Client: Here are the target, the plant kinetochore protein Spc24, and an 80-residue minibinder. How does the starting design sit?

Target: MGDFSGKMNIEELLSYGNDLVVLLKDQNDVQTLNQCLQHFNALQSSCHDDFSNVHLVQDYEKKIEECRVKTEEAKARTVADDEMDILEKEVEEELREEHLLMEEIRLVTNQINELDRQRISVQERKQATKKLEQQELRAQRKLSMYASVTDIIPNMDDHSKISGHIVDRNKRVVQKFELDPTKTSSFDICNDIWNMINSP

Starting design: MRKISISELSESSQRGYESFQRRAKRVIRAILEKRKKKRKRDDDDDDDDDDDDDDDEIIEEFLLIAKNPFAFYLWLQALV

Backbone model:
């Protein structure tokens, strides 16, 4: 294919030579043969010169093609490097988003742990309050049983004196009493207590 | 513990103490009868041991007071 030269290639020159030989078949004399030999020698010399120039042109064309191939390979490497840079930026963005999400998880986890500590603290206080309420109820039950047997409801607010109330359920009367152990002997207090229980 | 016999008290106080003894005896009997009914039901699954311990403590205290009138004074003084 002669698209690269724009001139008659070697194959076309050889074809013209063959056509000249065919023309000689038309009954040519010795003079016609001599002309063909001269044309053949001129063509042979022209082909030899063209071969040398073609060799030089082919060598240059080979070097140009090698440079073209190397240039295209370099362009392809540059495009791959650009795509790698884009992927690296995408990876960096994904890592940044992951870090932000991990930080949010850490903050939420800390909030959950703090709420759990508060829940445990509230539960412990609730249990302590319930225990104190049970102790109070036991004390009240004991005082109620003693009151049912003695009709005495002692006052626990005054630590300096033995005081309280005596309830006569039959008469529906409540009497207040107050005994001072610093002013009255233990025996007299004991006697007074039992005398008050007998009050009809 | 200091012990005071009932005869050392005034006659009015002796009547009050004897009234306590009667009431305490009645309460102790009621507690023991309630406990007897629980055992007849075979209540092995019932963990009301705290109530039985409280009842035993009350019975022991009533018996102590029933033997010594001074023990009630000591009990009242300990409440202060």
């Amino acid at each position: 294919m002669g698209d690269f030269s724009g001139k008659m290639n070697i194959e076309e020159l050889l074809s013209y030579g063959n056509d000249l030989v065919v023309l000689l078949k038309d009954q040519n004399d010795v003079q016609t043969l001599n002309q063909c030999l001269q044309h053949f020698n001129a063509l042979q010399s022209s082909c030899h010169d063209d071969f040398s120039n073609v060799h030089l042109v082919q060598d240059y064309e080979k070097k140009i093609e090698e440079c073209r191939v190397k240039t295209e390979e370099a362009k392809a490497r540059t495009v791959a490097d650009d795509e790698m840079d884009i992927l690296e930026k995408e990876v960096e963005e994904e890592l940044r988003e992951e870090h932000l999400l991990m930080e949010e998880i850490r903050l939420v986890t800390n909030q959950i742990n703090e709420l759990d500590r508060q829940r445990i603290s509230v539960q412990e206080r609730k249990q302590a309050t319930k225990k104190l309420e049970q102790q109070e109820l036991r004390a009240q039950r004991k005082l109620s049983m003693y009151a049912s047997v003695t009709d005495i409801i002692p006052n626990m607010d005054d630590h300096s004196k033995i005081s309280g109330h005596i309830v006569d359920r039959n008469k529906r009367v409540v009497q207040k009493f107050e005994l001072d152990p610093t002013k009255t002997s233990s025996f007299d207090i004991c006697n007074d207590i039992w005398n008050m229980i007998n009050s009809p | 513990m200091r012990k005071i016999s009932i005869s050392e008290l005034s006659e009015s106080s002796q009547r009050g103490y004897e009234s306590f003894q009667r009431r305490a005896k009645r309460v102790i009997r009621a507690i023991l009868e309630k406990r007897k009914k629980k055992r007849k039901r075979d209540d092995d699954d019932d963990d009301d041991d705290d109530d039985d311990d409280d009842d035993d403590e009350i019975i022991e205290e009533f018996l102590l007071i029933a033997k010594n009138p001074f023990a009630f004074y000591l009990w009242l003084q300990a409440l202060v």

Consultant: Its first and third helices surround a hydrophobic target patch that includes Val149, Ile193 and Trp194. Its second helix brings acidic residues to the target's Arg138, Arg141 and Lys142, while its N-terminal segment meets Phe187 and Asn191. Residues numbered up to 80 here are the binder's, and higher ones are the target's. All structures and effects are computed, not measured by experiment.

Client: How does a candidate with p.Asp55Glu and p.Tyr73Phe fare against the starting design?

Consultant: It is predicted to fare worse. In the second helix, Glu55 loses the salt bridge that aspartate makes with Arg141. In the third, Phe73 keeps most of the tyrosine's contacts but loses Ile193. Either mutation could be responsible.

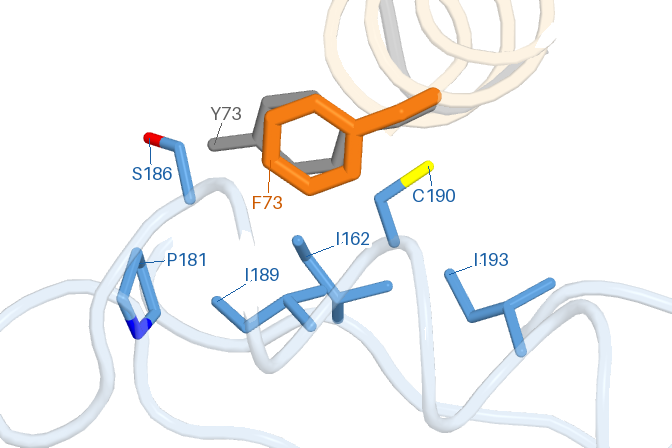
Close-up of p.Tyr73Phe near target Ile162, Cys190 and Ile193, with the old side chain gray, the new one orange and target residues blue. Dashes in these pictures mark polar contacts in a single prediction; the description keeps to bonds found in a majority of the models.

Client: Does p.Gly16Met leave affinity intact?

Consultant: No, predicted affinity drops sharply. Gly16, in the first helix, only grazes Trp194, Ile197 and Asn198, and methionine yields no reliable model of the complex. There is probably too little room for a long side chain.

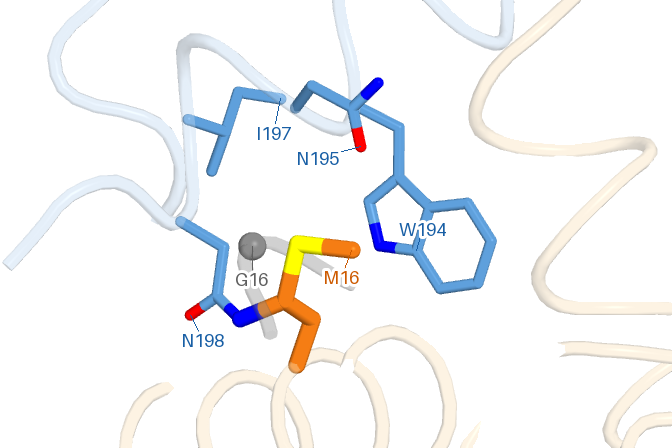
Close-up of p.Gly16Met with target Trp194, Ile197 and Asn198.

Client: Would you classify binding with p.Glu8Ile as increased, decreased or unchanged?

Consultant: Decreased, in the prediction. Either residue at this loop position touches Phe187, but nearby Ile4 now loses that ring. The branched side chain may shift the loop.

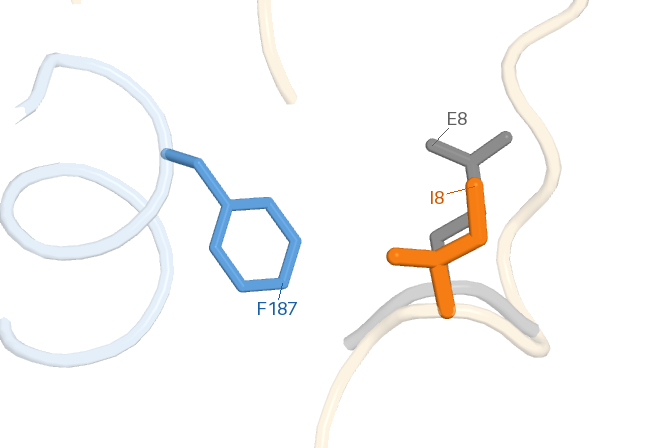
Close-up of p.Glu8Ile with target Phe187.

Client: Is p.Phe72Trp expected to increase affinity?

Consultant: No, a decrease is expected. Phe72, in the third helix, nestles among Thr150, Ile152, Ile193, Trp194 and Ile197. Tryptophan reaches Tyr146 but gives up Ile197, and neighboring Tyr73 loses Ile193, suggesting that the larger ring crowds the site.

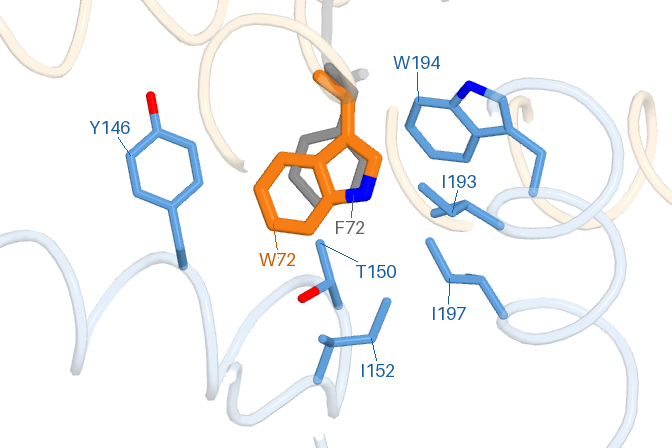
Close-up of p.Phe72Trp with target Tyr146, Ile193, Trp194 and Ile197.

Client: How does p.Phe72Leu with p.Leu79Met compare?

Consultant: It is predicted to fare better, and becomes the current lead, carrying both mutations forward. Leu72 retains only Ile193 and Trp194, while Met79, late in the same helix, adds Leu143 to Pro154 and Met156. A smaller residue may let the helix settle, or flexible methionine may reach more hydrophobic surface. Their contributions cannot be separated.

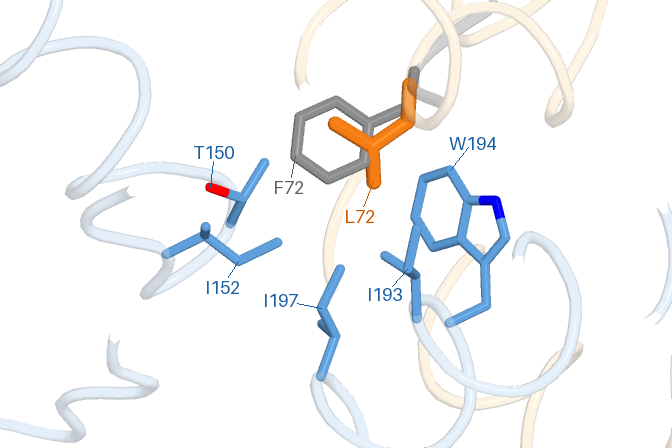
Close-up of p.Phe72Leu with target Thr150, Ile193 and Trp194.

Client: Does affinity survive p.Arg15Ala with p.Arg23Ile?

Consultant: No, modelled affinity falls. Both lie in the first helix, where position 15 hardly meets the target either way. Ile23 still touches Val149 but loses arginine's hydrogen bond to that backbone and its salt bridge with Asp151, which makes it the likelier cause.

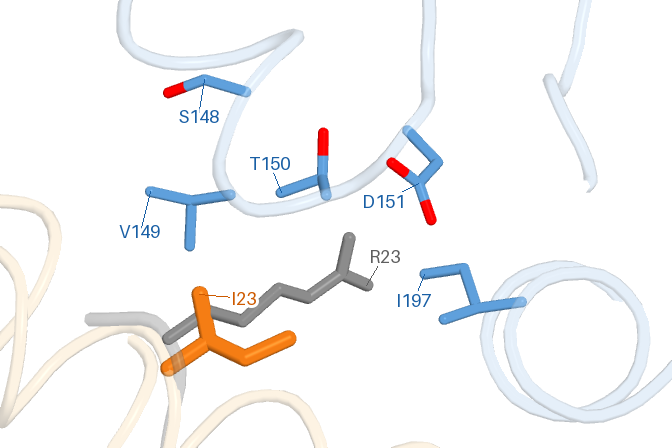
Close-up of p.Arg23Ile with target Val149 and Asp151.

Client: How would you classify p.Phe20Met with p.Gln77Phe?

Consultant: Predicted binding is greatly decreased. Phe20, in the first helix, lies against Val149, Thr150 and Trp194, and methionine loses Thr150. Position 77, in the third helix, touches Ile162 either way. This pair alone cannot assign the blame.

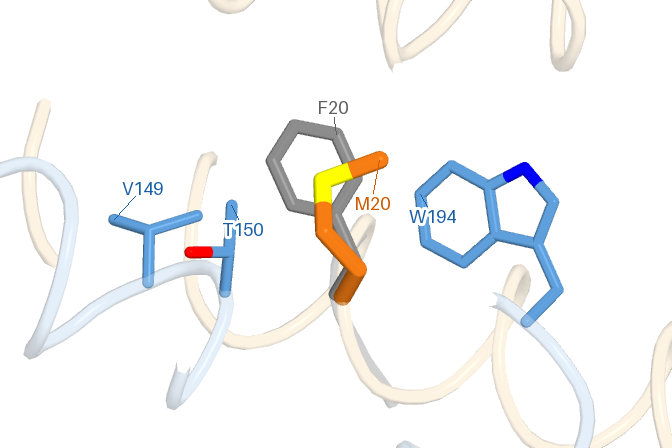
Close-up of p.Phe20Met with target Val149, Thr150 and Trp194.

Client: Should p.Gly16Ser raise affinity?

Consultant: No, little change is expected. Serine hydrogen-bonds to the backbone of Trp194 and Ile197, but Ser12 loses a hydrogen bond to Asn198. A small side chain seems to fit where methionine does not. The current lead keeps glycine.

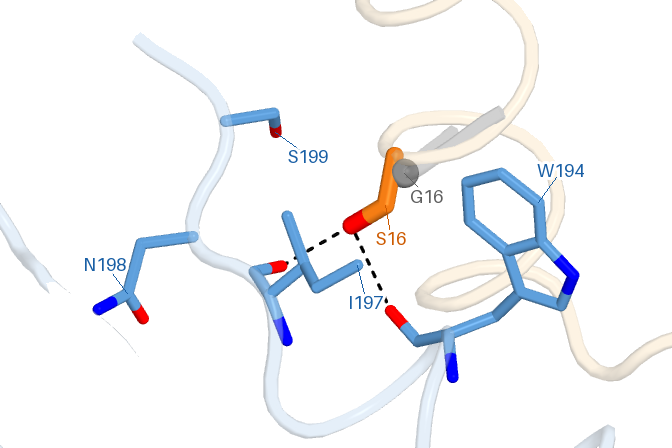
Close-up of p.Gly16Ser with target Trp194, Ile197 and Asn198.

Client: How does p.Phe20Met fare alone?

Consultant: Far worse than the current lead, by prediction, so it could account for the paired result. Methionine touches the same residues as phenylalanine this time, so its contacts don't explain the drop. A rigid, flat ring may fill the space beside Trp194 better than a flexible chain.

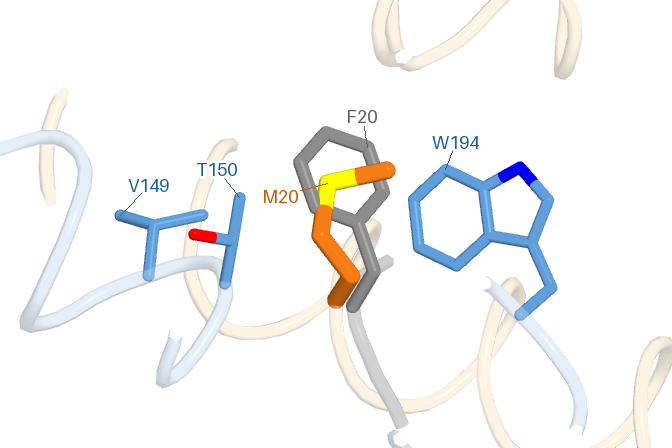
Close-up of p.Phe20Met with target Val149, Thr150 and Trp194.

Client: Is affinity preserved with p.Ile4Met?

Consultant: Yes, predicted affinity is about intact. Both residues rest against Phe187 and Cys190, so this loop position seems to accept different hydrophobic shapes. The current lead stays.

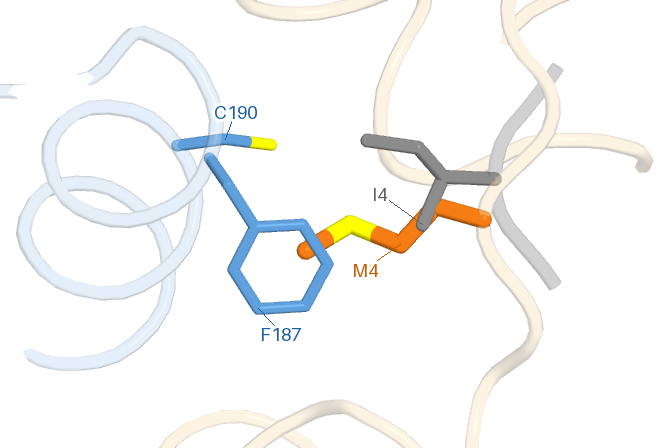
Close-up of p.Ile4Met with target Phe187 and Cys190.

Client: Is binding increased, decreased or unchanged by p.Ser10Gln with p.Arg23Tyr?

Consultant: Strongly decreased in the prediction, with no trustworthy bound arrangement. In the current lead, Ser10 hydrogen-bonds to Asn191 just before the first helix, and Arg23 pairs with Asp151. Glutamine may be too long, and tyrosine lacks the charge, but neither is tested alone.

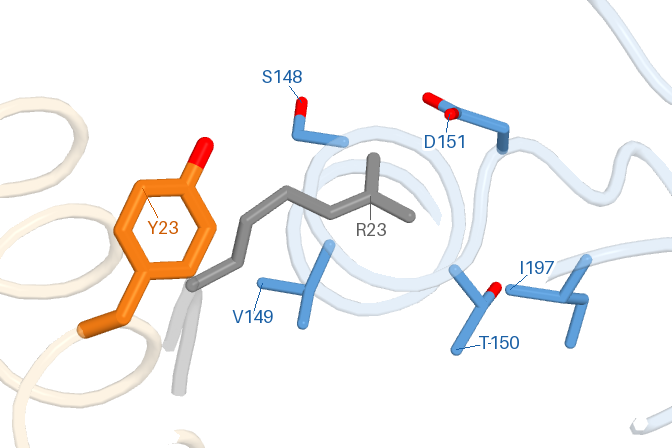
Close-up of p.Arg23Tyr with target Val149 and Asp151.

Client: Would you expect a gain from p.Ile4Val with p.Ser13Ala?

Consultant: No, essentially no change is expected, so neither is kept. The shorter Val4 retains Phe187 but loses Cys190. Ala13, in the first helix, gives up serine's hydrogen bonds to Asn191 but still meets Trp194 and Asn195. Ser10 gains a hydrogen bond to Asn195, which may compensate.

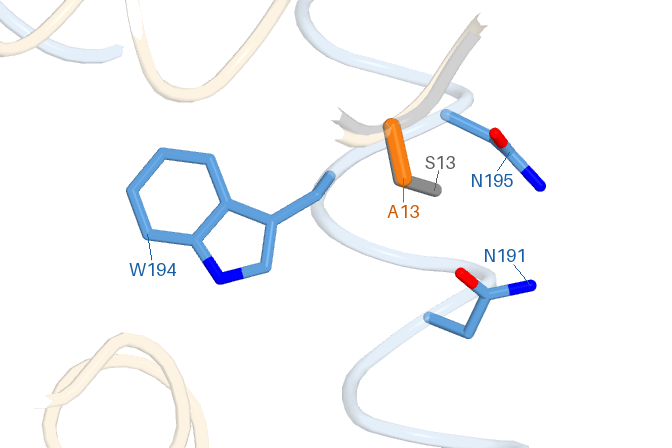
Close-up of p.Ser13Ala with target Asn191, Trp194 and Asn195.

Client: How does the candidate with p.Glu57Ala and p.Ile58Asp do?

Consultant: It is predicted to do worse. In the second helix, Ala57 loses the salt bridge to Lys142. Asp58 gains one with Arg138 and still touches Met145, but loses isoleucine's contact with Lys142. The new charge pair apparently cannot repay the combined losses.

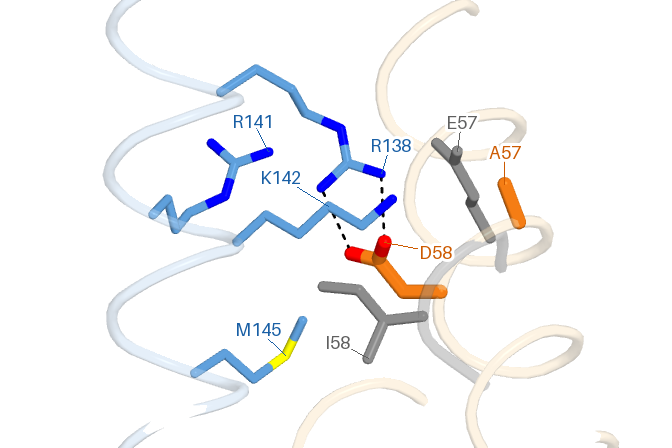
Close-up of p.Glu57Ala and p.Ile58Asp with target Arg138, Lys142 and Met145.

Client: Does p.Ile31Asp leave affinity intact?

Consultant: No, computed affinity drops steeply. Ile31, in the first helix, leans on Met145, whereas aspartate finds no lasting partner. A short, charged side chain probably suits that greasy surface poorly.

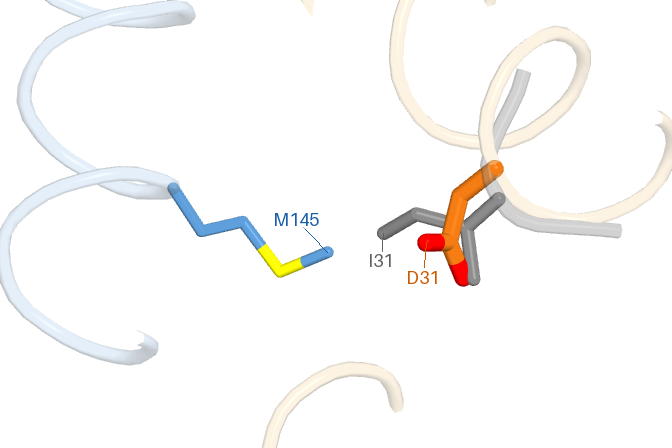
Close-up of p.Ile31Asp with target Met145, the old binder laid onto the new pose.

Client: Which way does p.Phe70Tyr move binding?

Consultant: It is about unchanged in the prediction. This third-helix ring keeps Ser186 and loses Cys190, while Arg2 gains a hydrogen bond to Ser186. The added hydroxyl seems tolerated, but is not carried forward.

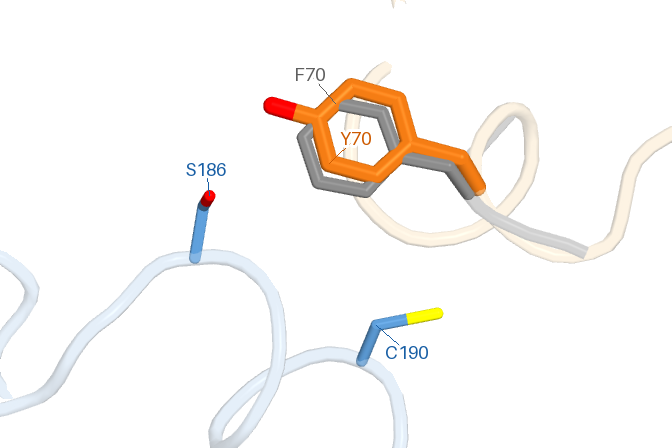
Close-up of p.Phe70Tyr with target Ser186 and Cys190.

Client: Is p.Arg2Lys with p.Gln77Leu expected to strengthen binding?

Consultant: No real change is expected. Lys2 hydrogen-bonds to Ser186, which arginine only brushes, and Leu77 touches Ile162 as glutamine does. These look like peripheral positions, and the current lead stands.

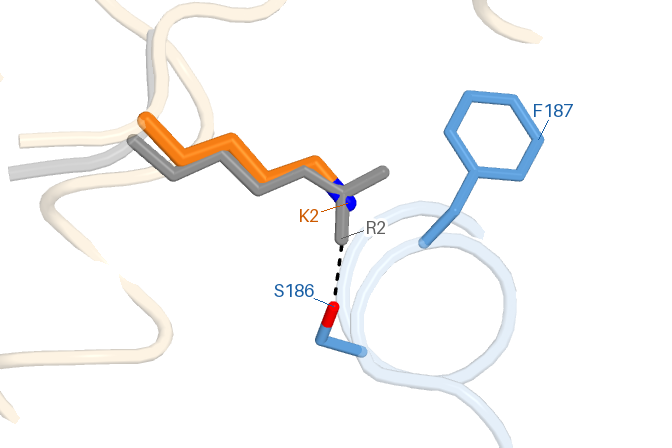
Close-up of p.Arg2Lys with target Ser186 and Phe187.

Client: How does p.Asp54Leu fare against the current lead?

Consultant: It is predicted to fare better, and becomes the current lead. Asp54, in the second helix, forms a salt bridge with Arg138. Leucine instead lies along Arg138, Arg141 and Lys142, while Glu57 takes over the Arg138 salt bridge. Arginine and lysine have long hydrocarbon stems, so leucine probably adds packing while acidic neighbors satisfy the charges.

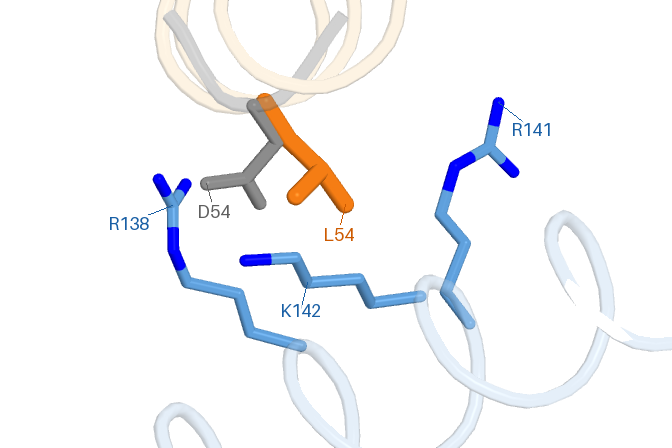
Close-up of p.Asp54Leu with target Arg138, Arg141 and Lys142.

Client: Does affinity hold with p.Leu76Gly?

Consultant: No, predicted affinity falls a long way. Leu76 fills the space among Ile152, Ile162 and Ile193, whereas glycine only skims Met156. That probably leaves a cavity, and glycine may also destabilize the third helix.

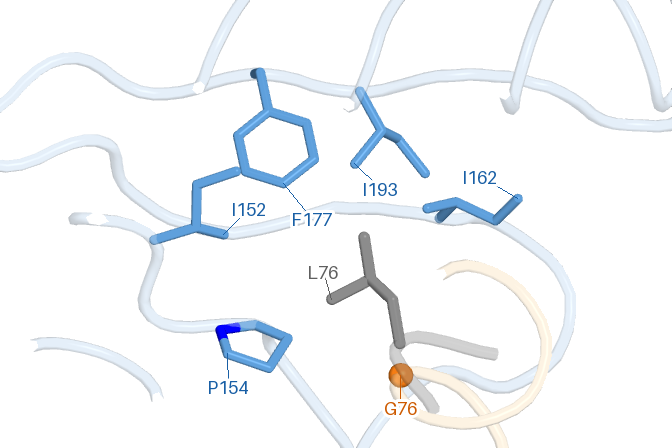
Close-up of p.Leu76Gly with target Ile152, Ile162 and Ile193.

Client: Which design is best overall?

Consultant: The one carrying p.Asp54Leu, p.Phe72Leu and p.Leu79Met. It is predicted to bind far better than the starting design, with a confidently modelled interface.

Final design: MRKISISELSESSQRGYESFQRRAKRVIRAILEKRKKKRKRDDDDDDDDDDDDLDDEIIEEFLLIAKNPFALYLWLQAMV

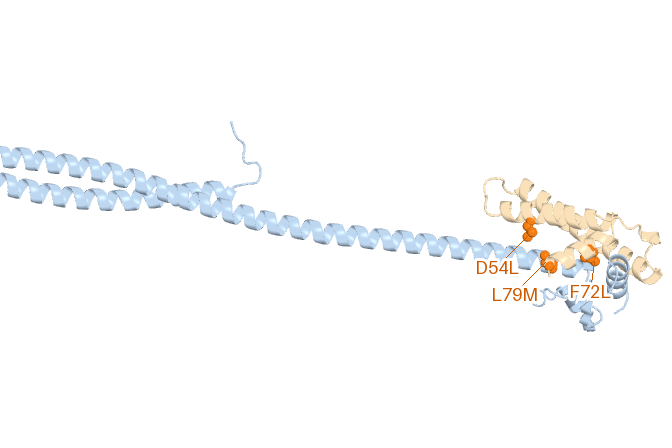
The final complex, with the target pale blue, the binder pale orange and side chains that differ from the start as orange spheres.

Client: What does this target want from a binder?

Consultant: The predictions favor well-fitted hydrophobic side chains: an aromatic ring at binder position 20 beside Trp194, leucine at 76 among the target's isoleucines, and isoleucine at 31 against Met145. Leu72 and Met79 are favored as a pair. At the basic patch, they favor leucine at 54, with Asp55, Glu57 and Ile58 retained around it. Arg23 facing Asp151, Ser10 at Asn191 and Tyr73 also look worth keeping, though their evidence comes from paired mutations. Positions 2, 4, 13, 70 and 77 tolerate some changes.

The predictions disfavor a long side chain at 16, tryptophan at 72, isoleucine at 8, methionine at 20, an acid at 31 and removal of the side chain at 76.